Engineer: The target is the Fe2OG dioxygenase domain of deacetoxycephalosporin C synthase from Amycolatopsis lactamdurans: DCEPLLRLRYFPEVPEDRVAEEQPLRMAPHYDLSIVTLIHQTPCANGFVSLQVEVDGSYVDIPAQPGAVLVFCGAVATLVADGAIKAPKHHVAAPGADKRVGSSRTSSVFFLRP

The starting binder is an antibody Fv, numbered sequentially along each chain: VH: EVQLVESGGGLVQPGGSLRLSCAASGFTVEYYKMHWVRQAPGKGLEWVGWIDINDGDTDYADSVKGRFTISADTSKNTAYLQMNSLRAEDTAVYYCAREYFGLDYWGQGTLVTVSS VL: DIQMTQSPSSLSASVGDRVTITCRASQDNPFDFAWYQQKPGKAPKLLIYSDNKLQSGVPSRFSGSGSGTDFTLTISSLQPEDFATYYCQQDYLYRYTFGQGTKVEIK

Here is the predicted structure of the unmutated complex.
């Protein structure tokens, strides 16, 4: 049996006082405790890409695309597959001063949970 | 520069309560898992628990669950450990730590002594 | 929760020696594994994250290896500043466990 969760998030334009932070983030690096996670996101008007996924020790941008739904495997999928499928770490980055204006975005996240 | 400073440690009687603070600078606590890890005198490290403020989630080691509560105040950029029903085995240096990949920044710790 | 067994519990070594410390998890760990160094009176310091990734600012003589149940920290050429206690740590569904520690002492 599955227990779905839909989470709607709004990320407002990054305030001016946060641009001096080292490694500014809107959501910490994590893996999901789901079987699978589906994400639809809106792009920032200024082109900044907040959603990034960890690949081999580096974060890679996942830009919003119209009509596209991103699919992540969660930790439960990792356990069912005896580690053959990794739950990717991901985070939501915050821009610096040059991309602060126009940085608001939204996401709709559907968690398929056991 | 990232810094974490714990405070609030001290001497307390068994059954008593104490609240520890972890003041952060150089990053926003809301967006990281913030951990408490303790070390009894002459012993190894023991994970106590964490808070993910953004999702409103916490988790705790079985040894402290039901007695300890982790919280945060985002306006002060500070995490807290509320310790209730303290026991002698809770005597330790308590560290706070930020999780990025691994626990990459630690405070210097604050000592809690539970003794009559 | 997964038990972590470090071995050895202590060792004596000379400057220049190759040192190997192992940790065994009580069951497979498909999630994160890390190593920490702690000197007396100091907070722990992250050395290795995600099994084998070197933390920024950590000397390249430190390396991590292993997967599943068996993980190893290696110091290729021990330096005077490396005499410390080392802890492994694992993450299993966001529940965290440290090994009991390995004290590395000067011979």
């Amino acid at each position: 049996d599955c227990e779905p969760l839909l989470r709607l998030r709004y990320f407002p334009e990054v305030p001016e006082d946060r641009v001096a932070e080292e490694q500014p983030l809107r959501m910490a690096p994590h893996y999901d405790l789901s079987i699978v996670t589906l994400i639809h996101q809106t792009p920032c008007a200024n082109g900044f890409v907040s959603l990034q996924v960890e690949v081999d020790g580096s974060y890679v941008d996942i830009p919003a695309q119209p009509g596209a739904v991103l699919v992540f495997c969660g930790a439960v999928a990792t356990l069912v597959a005896d580690g053959a499928i990794k739950a990717p770490k991901h985070h939501v980055a915050a821009p610096g001063a040059d991309k602060r204006v126009g940085s608001s975005r939204t996401s709709s996240v559907f968690f398929l949970r056991p | 520069e990232v810094q974490l400073v714990e405070s609030g440690g001290g001497l307390v009687q068994p059954g008593g309560s104490l609240r520890l603070s972890c003041a952060a600078s150089g990053f926003t606590v809301e967006y990281y898992k913030m951990h408490w890890v303790r070390q009894a005198p002459g012993k190894g490290l023991e994970w106590v628990g964490w808070i993910d403020i953004n999702d409103g989630d916490t988790d705790y080691a079985d040894s402290v669950k039901g007695r300890f509560t982790i919280s945060a105040d985002t306006s002060k950029n500070t995490a807290y450990l509320q310790m209730n029903s303290l026991r002698a085995e809770d005597t330790a240096v308590y560290y706070c730590a930020r999780e990025y990949f691994g626990l990459d920044y630690w405070g210097q710790g604050t000592l809690v002594t539970v003794s009559s | 929760d997964i038990q972590m067994t470090q071995s050895p519990s202590s060792l004596s070594a000379s400057v220049g020696d190759r040192v190997t410390i192992t940790c065994r998890a009580s069951q497979d760990n498909p999630f994160d594994f890390a190593w920490y160094q702690q000197k007396p009176g100091k907070a722990p310091k992250l050395l290795i994250y995600s099994d084998n990734k070197l933390q920024s600012g950590v000397p390249s003589r430190f390396s991590g290896s292993g997967s599943g149940t068996d993980f190893t920290l290696t110091i290729s050429s021990l330096q005077p500043e490396d005499f410390a206690t080392y802890y492994c740590q694992q993450d299993y569904l966001y529940r965290y466990t440290f090994g009991q520690g390995t004290k590395v002492e000067i011979k």

Where does it sit?

Analyst: Across the target's loop from Glu21 to Leu33, a helix carrying Ala75, Thr78 and Leu79, and a region around Glu54, Tyr59 and Lys89. All structures and outcomes here are computed predictions, and real binding may differ.

Engineer: Heavy Tyr32, in CDR-H1, hydrogen-bonds to the target's Gln23 backbone and rests on Leu25. With Tyr32 to Met as the only change, would binding stay the same?

Analyst: Yes, predicted binding is about the same, so the start remains the baseline. Methionine trades those contacts for packing on target Ala28, suggesting the tyrosine is replaceable.

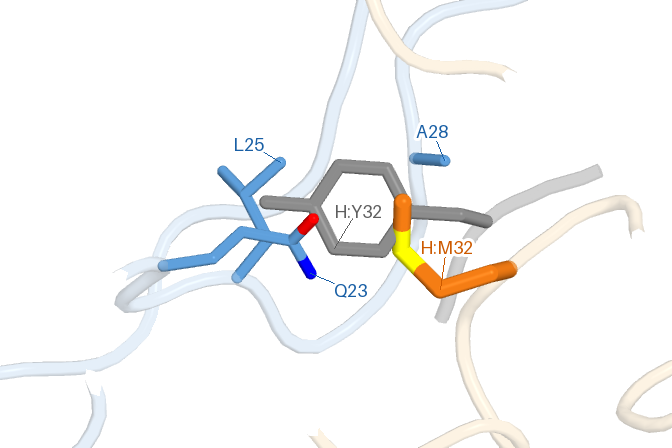
Heavy Tyr32 to Met near target Gln23, Leu25 and Ala28, with the old side chain gray, the new one orange and target residues blue. The close-ups each come from a single predicted structure, whose polar contacts are dashed; the text counts only contacts that most of the models share.

Engineer: Heavy Lys33 has no steady contact. In light CDR-L3, Asp91 hydrogen-bonds and packs with target Tyr31, and Tyr92 meets target Leu79. With Lys33 to Val, Asp91 to Met and Tyr92 to Trp, would the antibody hold more firmly?

Analyst: No, far less firmly, by prediction. No reliable pose emerges. Losing the carboxylate's hydrogen bond may contribute, but the changes can't be separated.

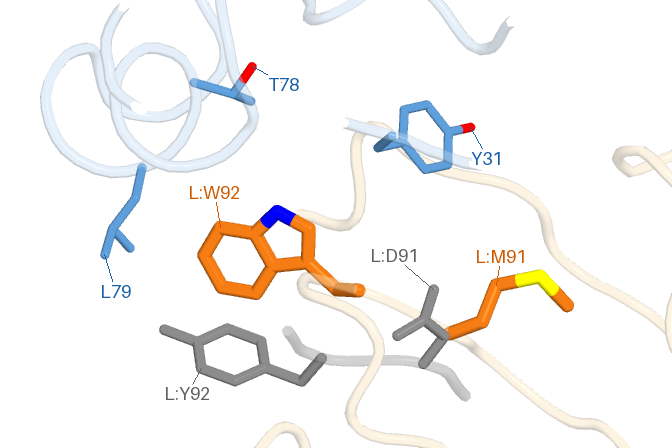
Light Tyr92 to Trp and Asp91 to Met, with target Tyr31, Thr78 and Leu79.

Engineer: Light Tyr94 hydrogen-bonds with target Tyr31 and packs against it and Leu33. Does Tyr94 to Ile, with light Tyr92 to Asn and heavy Tyr32 to Phe, make the association less stable?

Analyst: Yes, much less stable in the model, which cannot place the antibody with confidence. Every one of these tyrosines touches the target, so blame is hard to assign.

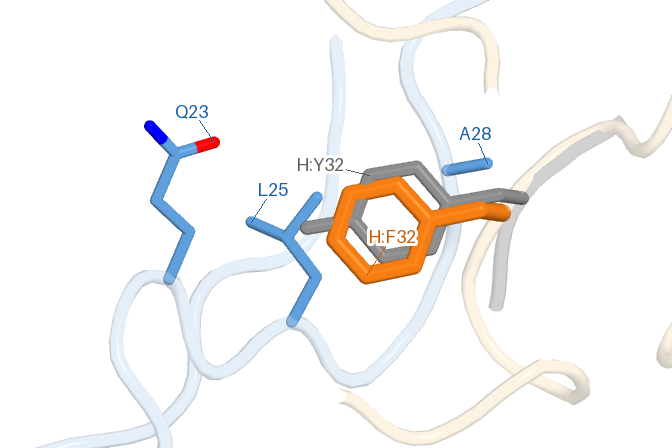
Heavy Tyr32 to Phe, with target Gln23, Leu25 and Ala28.

Engineer: Light Asp32, in CDR-L1, forms a salt bridge with target Lys89. Good or bad for binding: Asp32 to Tyr, with light Asp91 to Met and Tyr94 to Trp?

Analyst: Predicted to be very bad, with no dependable pose. Removing both carboxylates while adding bulk plausibly disrupts the light chain's polar contacts.

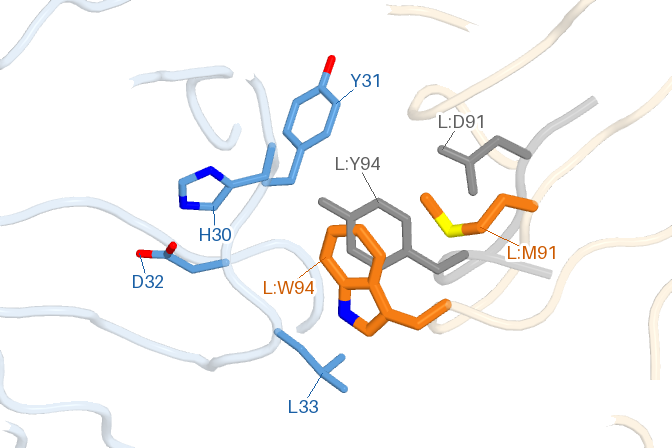
Light Tyr94 to Trp and Asp91 to Met, with target His30, Tyr31, Asp32 and Leu33.

Engineer: Would light Tyr94 to Leu alone, beside target Tyr31 and Leu33, make the binder better?

Analyst: Probably not; the prediction is worse and the pose uncertain. Leucine is hydrophobic, but the site seems to favor tyrosine's combination of a flat ring and a hydroxyl.

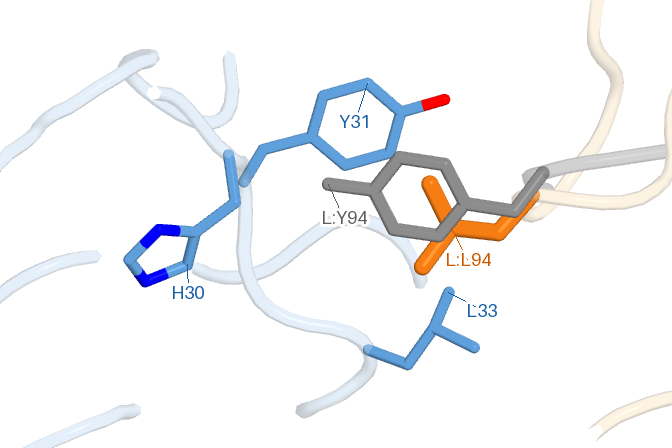
Light Tyr94 to Leu, with target His30, Tyr31 and Leu33.

Engineer: Heavy Arg98, at the base of CDR-H3, only grazes target Gln23. Does Arg98 to His hurt binding?

Analyst: No, predicted binding is essentially unchanged. Histidine is equally peripheral. Elsewhere, light Ser50 gains a hydrogen bond to target Lys89 while heavy Phe101 loses some packing. The baseline stays.

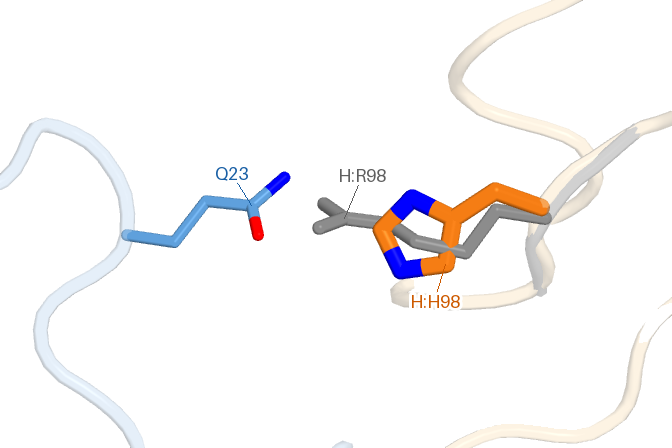
Heavy Arg98 to His near target Gln23, with the old binder overlaid on the new pose.

Engineer: On the heavy chain, Thr28 hydrogen-bonds to target Glu21. Tyr31 lies against target Arg18, Leu25 and Arg26, with a backbone bond to Ala28. Phe101 covers target Glu54, Tyr59 and Lys89. With Thr28 to Ile, Tyr31 to Leu and Phe101 to Asp, would binding stay the same?

Analyst: Yes, roughly, in the model, so none is kept. Ile28 just brushes target Arg18, Leu31 retains only the backbone bond, and Asp101 forms a salt bridge with target Lys89. Gains may offset losses.

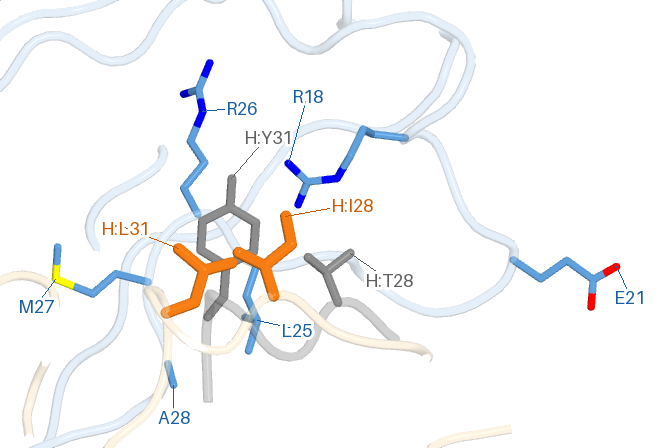
Heavy Tyr31 to Leu and Thr28 to Ile, with target Arg18, Glu21, Leu25, Arg26 and Ala28.

Engineer: With light Asp91 to Tyr alone, replacing that hydrogen-bond partner of target Tyr31, would the hold be firmer?

Analyst: No, it is expected to be weaker, and no convincing pose appears. A rigid ring may be a poor substitute for a compact carboxylate here.

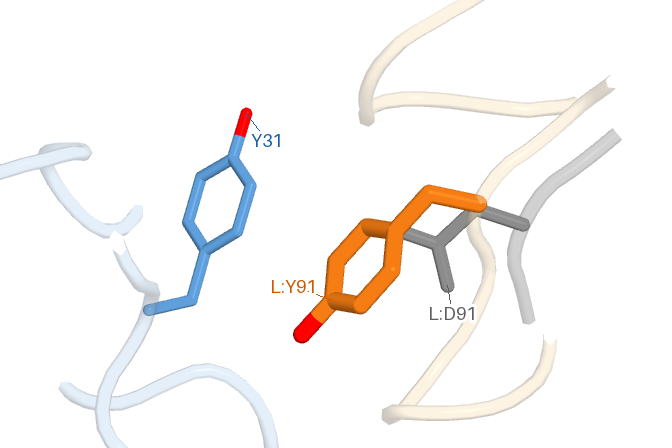
Light Asp91 to Tyr, with target Tyr31.

Engineer: Does heavy Phe101 to Arg, where CDR-H3 meets target Glu54, Tyr59 and Lys89, destabilize the association?

Analyst: No, the modelled association is more stable, and this becomes the baseline. Yet arginine only skims target Tyr59. Light Ser50 bonds to target Lys89, but it does that in neutral variants too, so the contacts don't explain the gain.

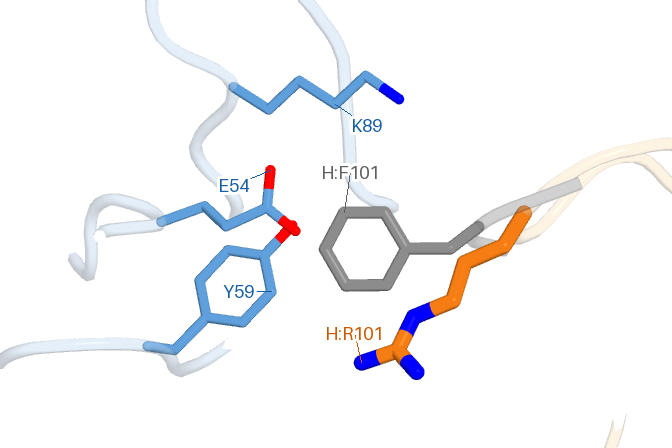
Heavy Phe101 to Arg, with target Glu54, Tyr59 and Lys89.

Engineer: Heavy Tyr31 now meets target Arg26 and the Ala28 backbone, and heavy Tyr32 rests on target Leu25 and Ala28. Good or bad: both to Phe, plus light Tyr94 to Leu?

Analyst: Very bad, the prediction says, with no trustworthy pose. Leu94 is already unfavorable alone, so this says little about the heavy-chain hydroxyls.

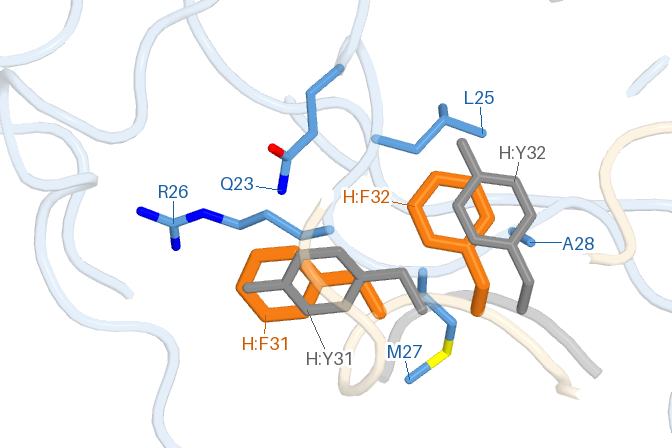
Heavy Tyr31 to Phe and Tyr32 to Phe, with target Gln23, Leu25, Arg26 and Ala28.

Engineer: Light Tyr92 leans on target Leu79. Would Tyr92 to Ile make the binder better?

Analyst: Probably not; predicted binding looks unchanged, and the baseline stands. Isoleucine also reaches Leu79, so a nonaromatic hydrophobic side chain seems sufficient.

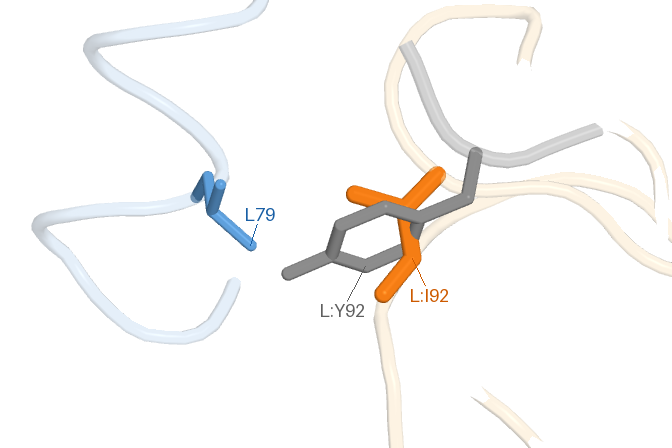
Light Tyr92 to Ile, with target Leu79.

Engineer: Light Asp91 still bonds to and packs against target Tyr31. Does Asp91 to Trp hurt binding?

Analyst: Yes, it is predicted to hurt. Tryptophan packs against target Tyr31 and Leu33, but the aspartate's hydrogen bond goes, as do backbone bonds from light Leu93 and Tyr94 to Tyr31. Its bulk probably displaces its neighbors.

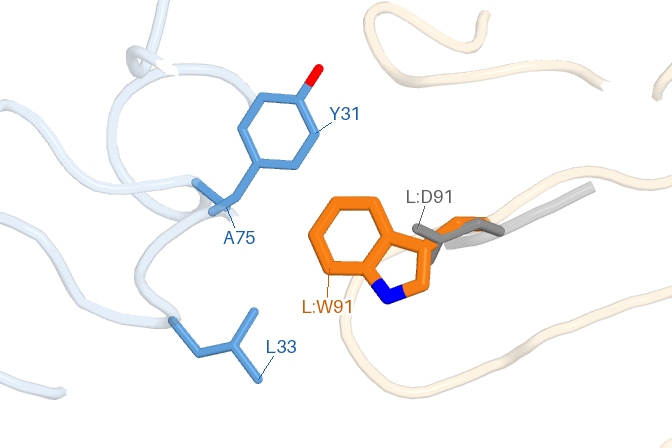
Light Asp91 to Trp, with target Tyr31, Leu33 and Ala75.

Engineer: Heavy Thr28 now hardly reaches target Arg18 and Glu21, heavy Tyr32 sits on target Leu25 and Ala28, and light Lys53, in CDR-L2, has no lasting contact. With Thr28 to Ser, Tyr32 to Arg and Lys53 to Asn, would binding stay the same?

Analyst: No, predicted binding increases, and all three enter the baseline. Arg32 hydrogen-bonds to the target's Gln23 backbone and lies along Leu25, a fitting job for a long chain with a polar tip. Asn53 meets target Gly57, while Ser28 stays marginal. Heavy Tyr100 also gains target Tyr59 and His91. No single change can be credited.

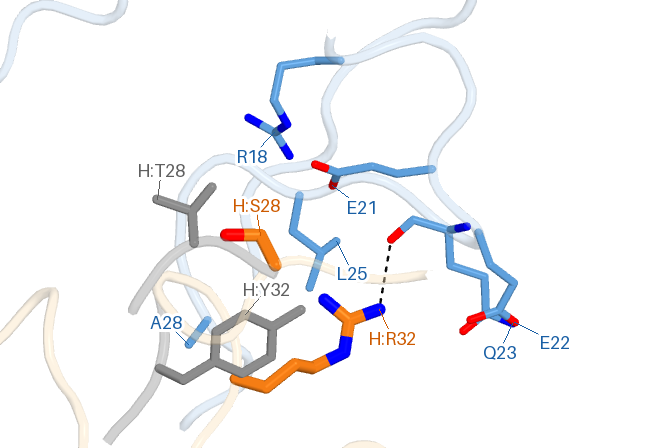
Heavy Tyr32 to Arg and Thr28 to Ser, with target Glu21, Gln23, Leu25 and Ala28.

Engineer: In this baseline, light Asp91 makes just its hydrogen bond to target Tyr31. Would Asp91 to Trp hold more firmly here?

Analyst: No, far less firmly in the model. The ring touches Tyr31, but the backbone bonds of light Leu93 and Tyr94 vanish again, along with light Pro30's to target Lys86. Packing apparently cannot repay that loss.

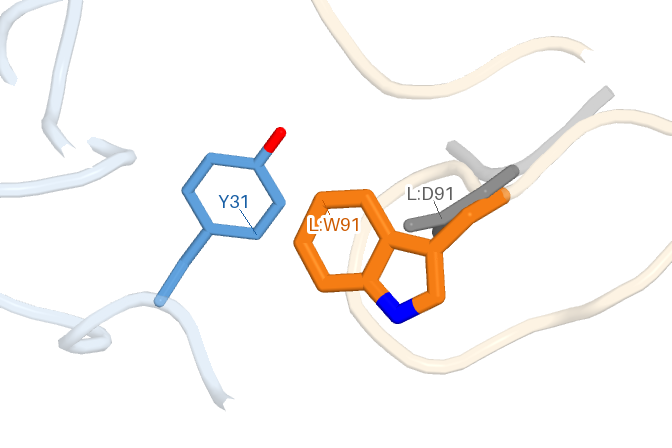
Light Asp91 to Trp, with target Tyr31.

Engineer: Besides those backbone bonds, light Pro30 rests on target Thr78 and Gly83, and light Leu93 on target Leu79. Heavy Ser28 grazes target Glu21. Do Pro30 to Asp, Leu93 to Tyr and Ser28 to Tyr together destabilize the association?

Analyst: Yes, greatly, according to the prediction. Yet Tyr28 reaches target Arg18, Val19 and Glu21, Asp30 forms a salt bridge with target Lys86, and Tyr93 adds target Ala75. Pro30's contacts with Thr78 and the Lys86 hydrogen bond are lost, and light Phe31 leaves target Leu79. Perhaps the fit against the helix suffers, though the cause isn't isolated.

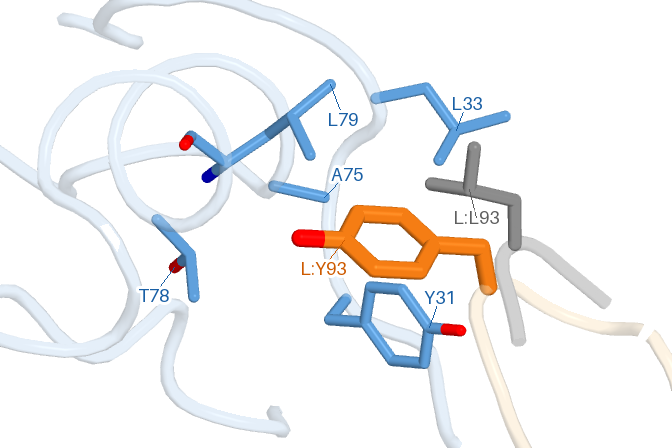
Light Leu93 to Tyr, with target Tyr31, Leu33, Ala75, Thr78 and Leu79.

Engineer: Light Phe31 nestles among target Tyr31, Ala75, Thr78 and Leu79. Heavy Arg32 engages target Gln23 and Leu25, and heavy Asp52 brushes target Ala28. Good or bad: Phe31 to Met, Arg32 to Ser and Asp52 to Glu?

Analyst: Predicted to be very bad. The pose shifts, Met31 leaves the helix for target Tyr31 and Leu33, Ser32 has no steady partner, and Glu52 scarcely reaches target Met27. Losing anchors on both chains is a likely reason.

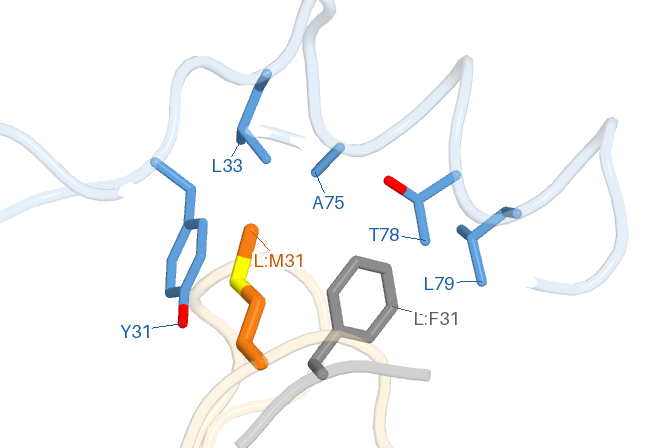
Light Phe31 to Met, with target Tyr31, Leu33, Ala75, Thr78 and Leu79.

Engineer: Would light Asp91 to Glu, at the hydrogen bond to target Tyr31, make the binder better?

Analyst: Probably, yes; predicted binding improves, and the change is kept. Glutamate preserves the bond and also packs against Tyr31. Its extra methylene seems to add reach without an aromatic ring's crowding.

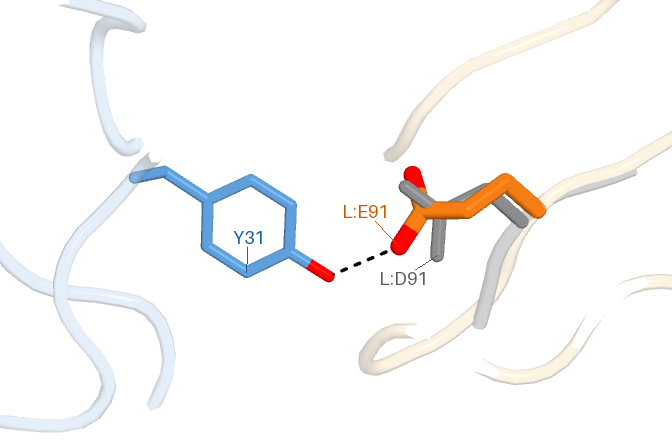
Light Asp91 to Glu, with target Tyr31.

Engineer: Which design is best overall?

Analyst: That one, predicted to be far better than the start, with a confident interface. It carries heavy Ser28, Arg32 and Arg101, and light Asn53 and Glu91: VH: EVQLVESGGGLVQPGGSLRLSCAASGFSVEYRKMHWVRQAPGKGLEWVGWIDINDGDTDYADSVKGRFTISADTSKNTAYLQMNSLRAEDTAVYYCAREYRGLDYWGQGTLVTVSS VL: DIQMTQSPSSLSASVGDRVTITCRASQDNPFDFAWYQQKPGKAPKLLIYSDNNLQSGVPSRFSGSGSGTDFTLTISSLQPEDFATYYCQQEYLYRYTFGQGTKVEIK

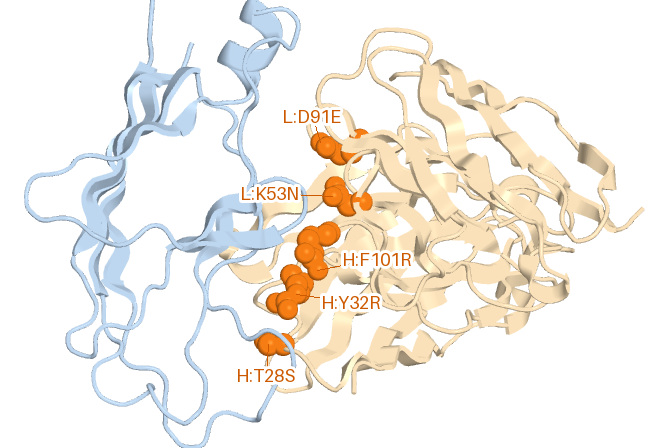
The final complex, target pale blue and binder pale orange, with side chains that differ from the start as orange spheres.

Engineer: What does this target want from a binder?

Analyst: The predictions favor a close polar fit around target Tyr31: a carboxylate at light 91, preferably glutamate, tyrosine at light 94, and intact backbone bonds from light 93 and 94. Against the target's helix, the best design retains light Pro30, Phe31 and Leu93, while light 92 accepts tyrosine or isoleucine. Light Asp32 pairs with target Lys89. These retained residues, apart from 92 and 94, are changed only in groups, so their individual worth is uncertain.

On the heavy chain, arginine is favored over phenylalanine at 101, and in the final model it bonds to the target's Gly57 backbone. Tyr31 and the long, polar Arg32 cover target Leu25, and Tyr100 spans the loop and target Tyr59.

The predictions disfavor aromatic bulk at light 91, leucine at light 94, and new packing that costs the hydrogen bonds around target Tyr31.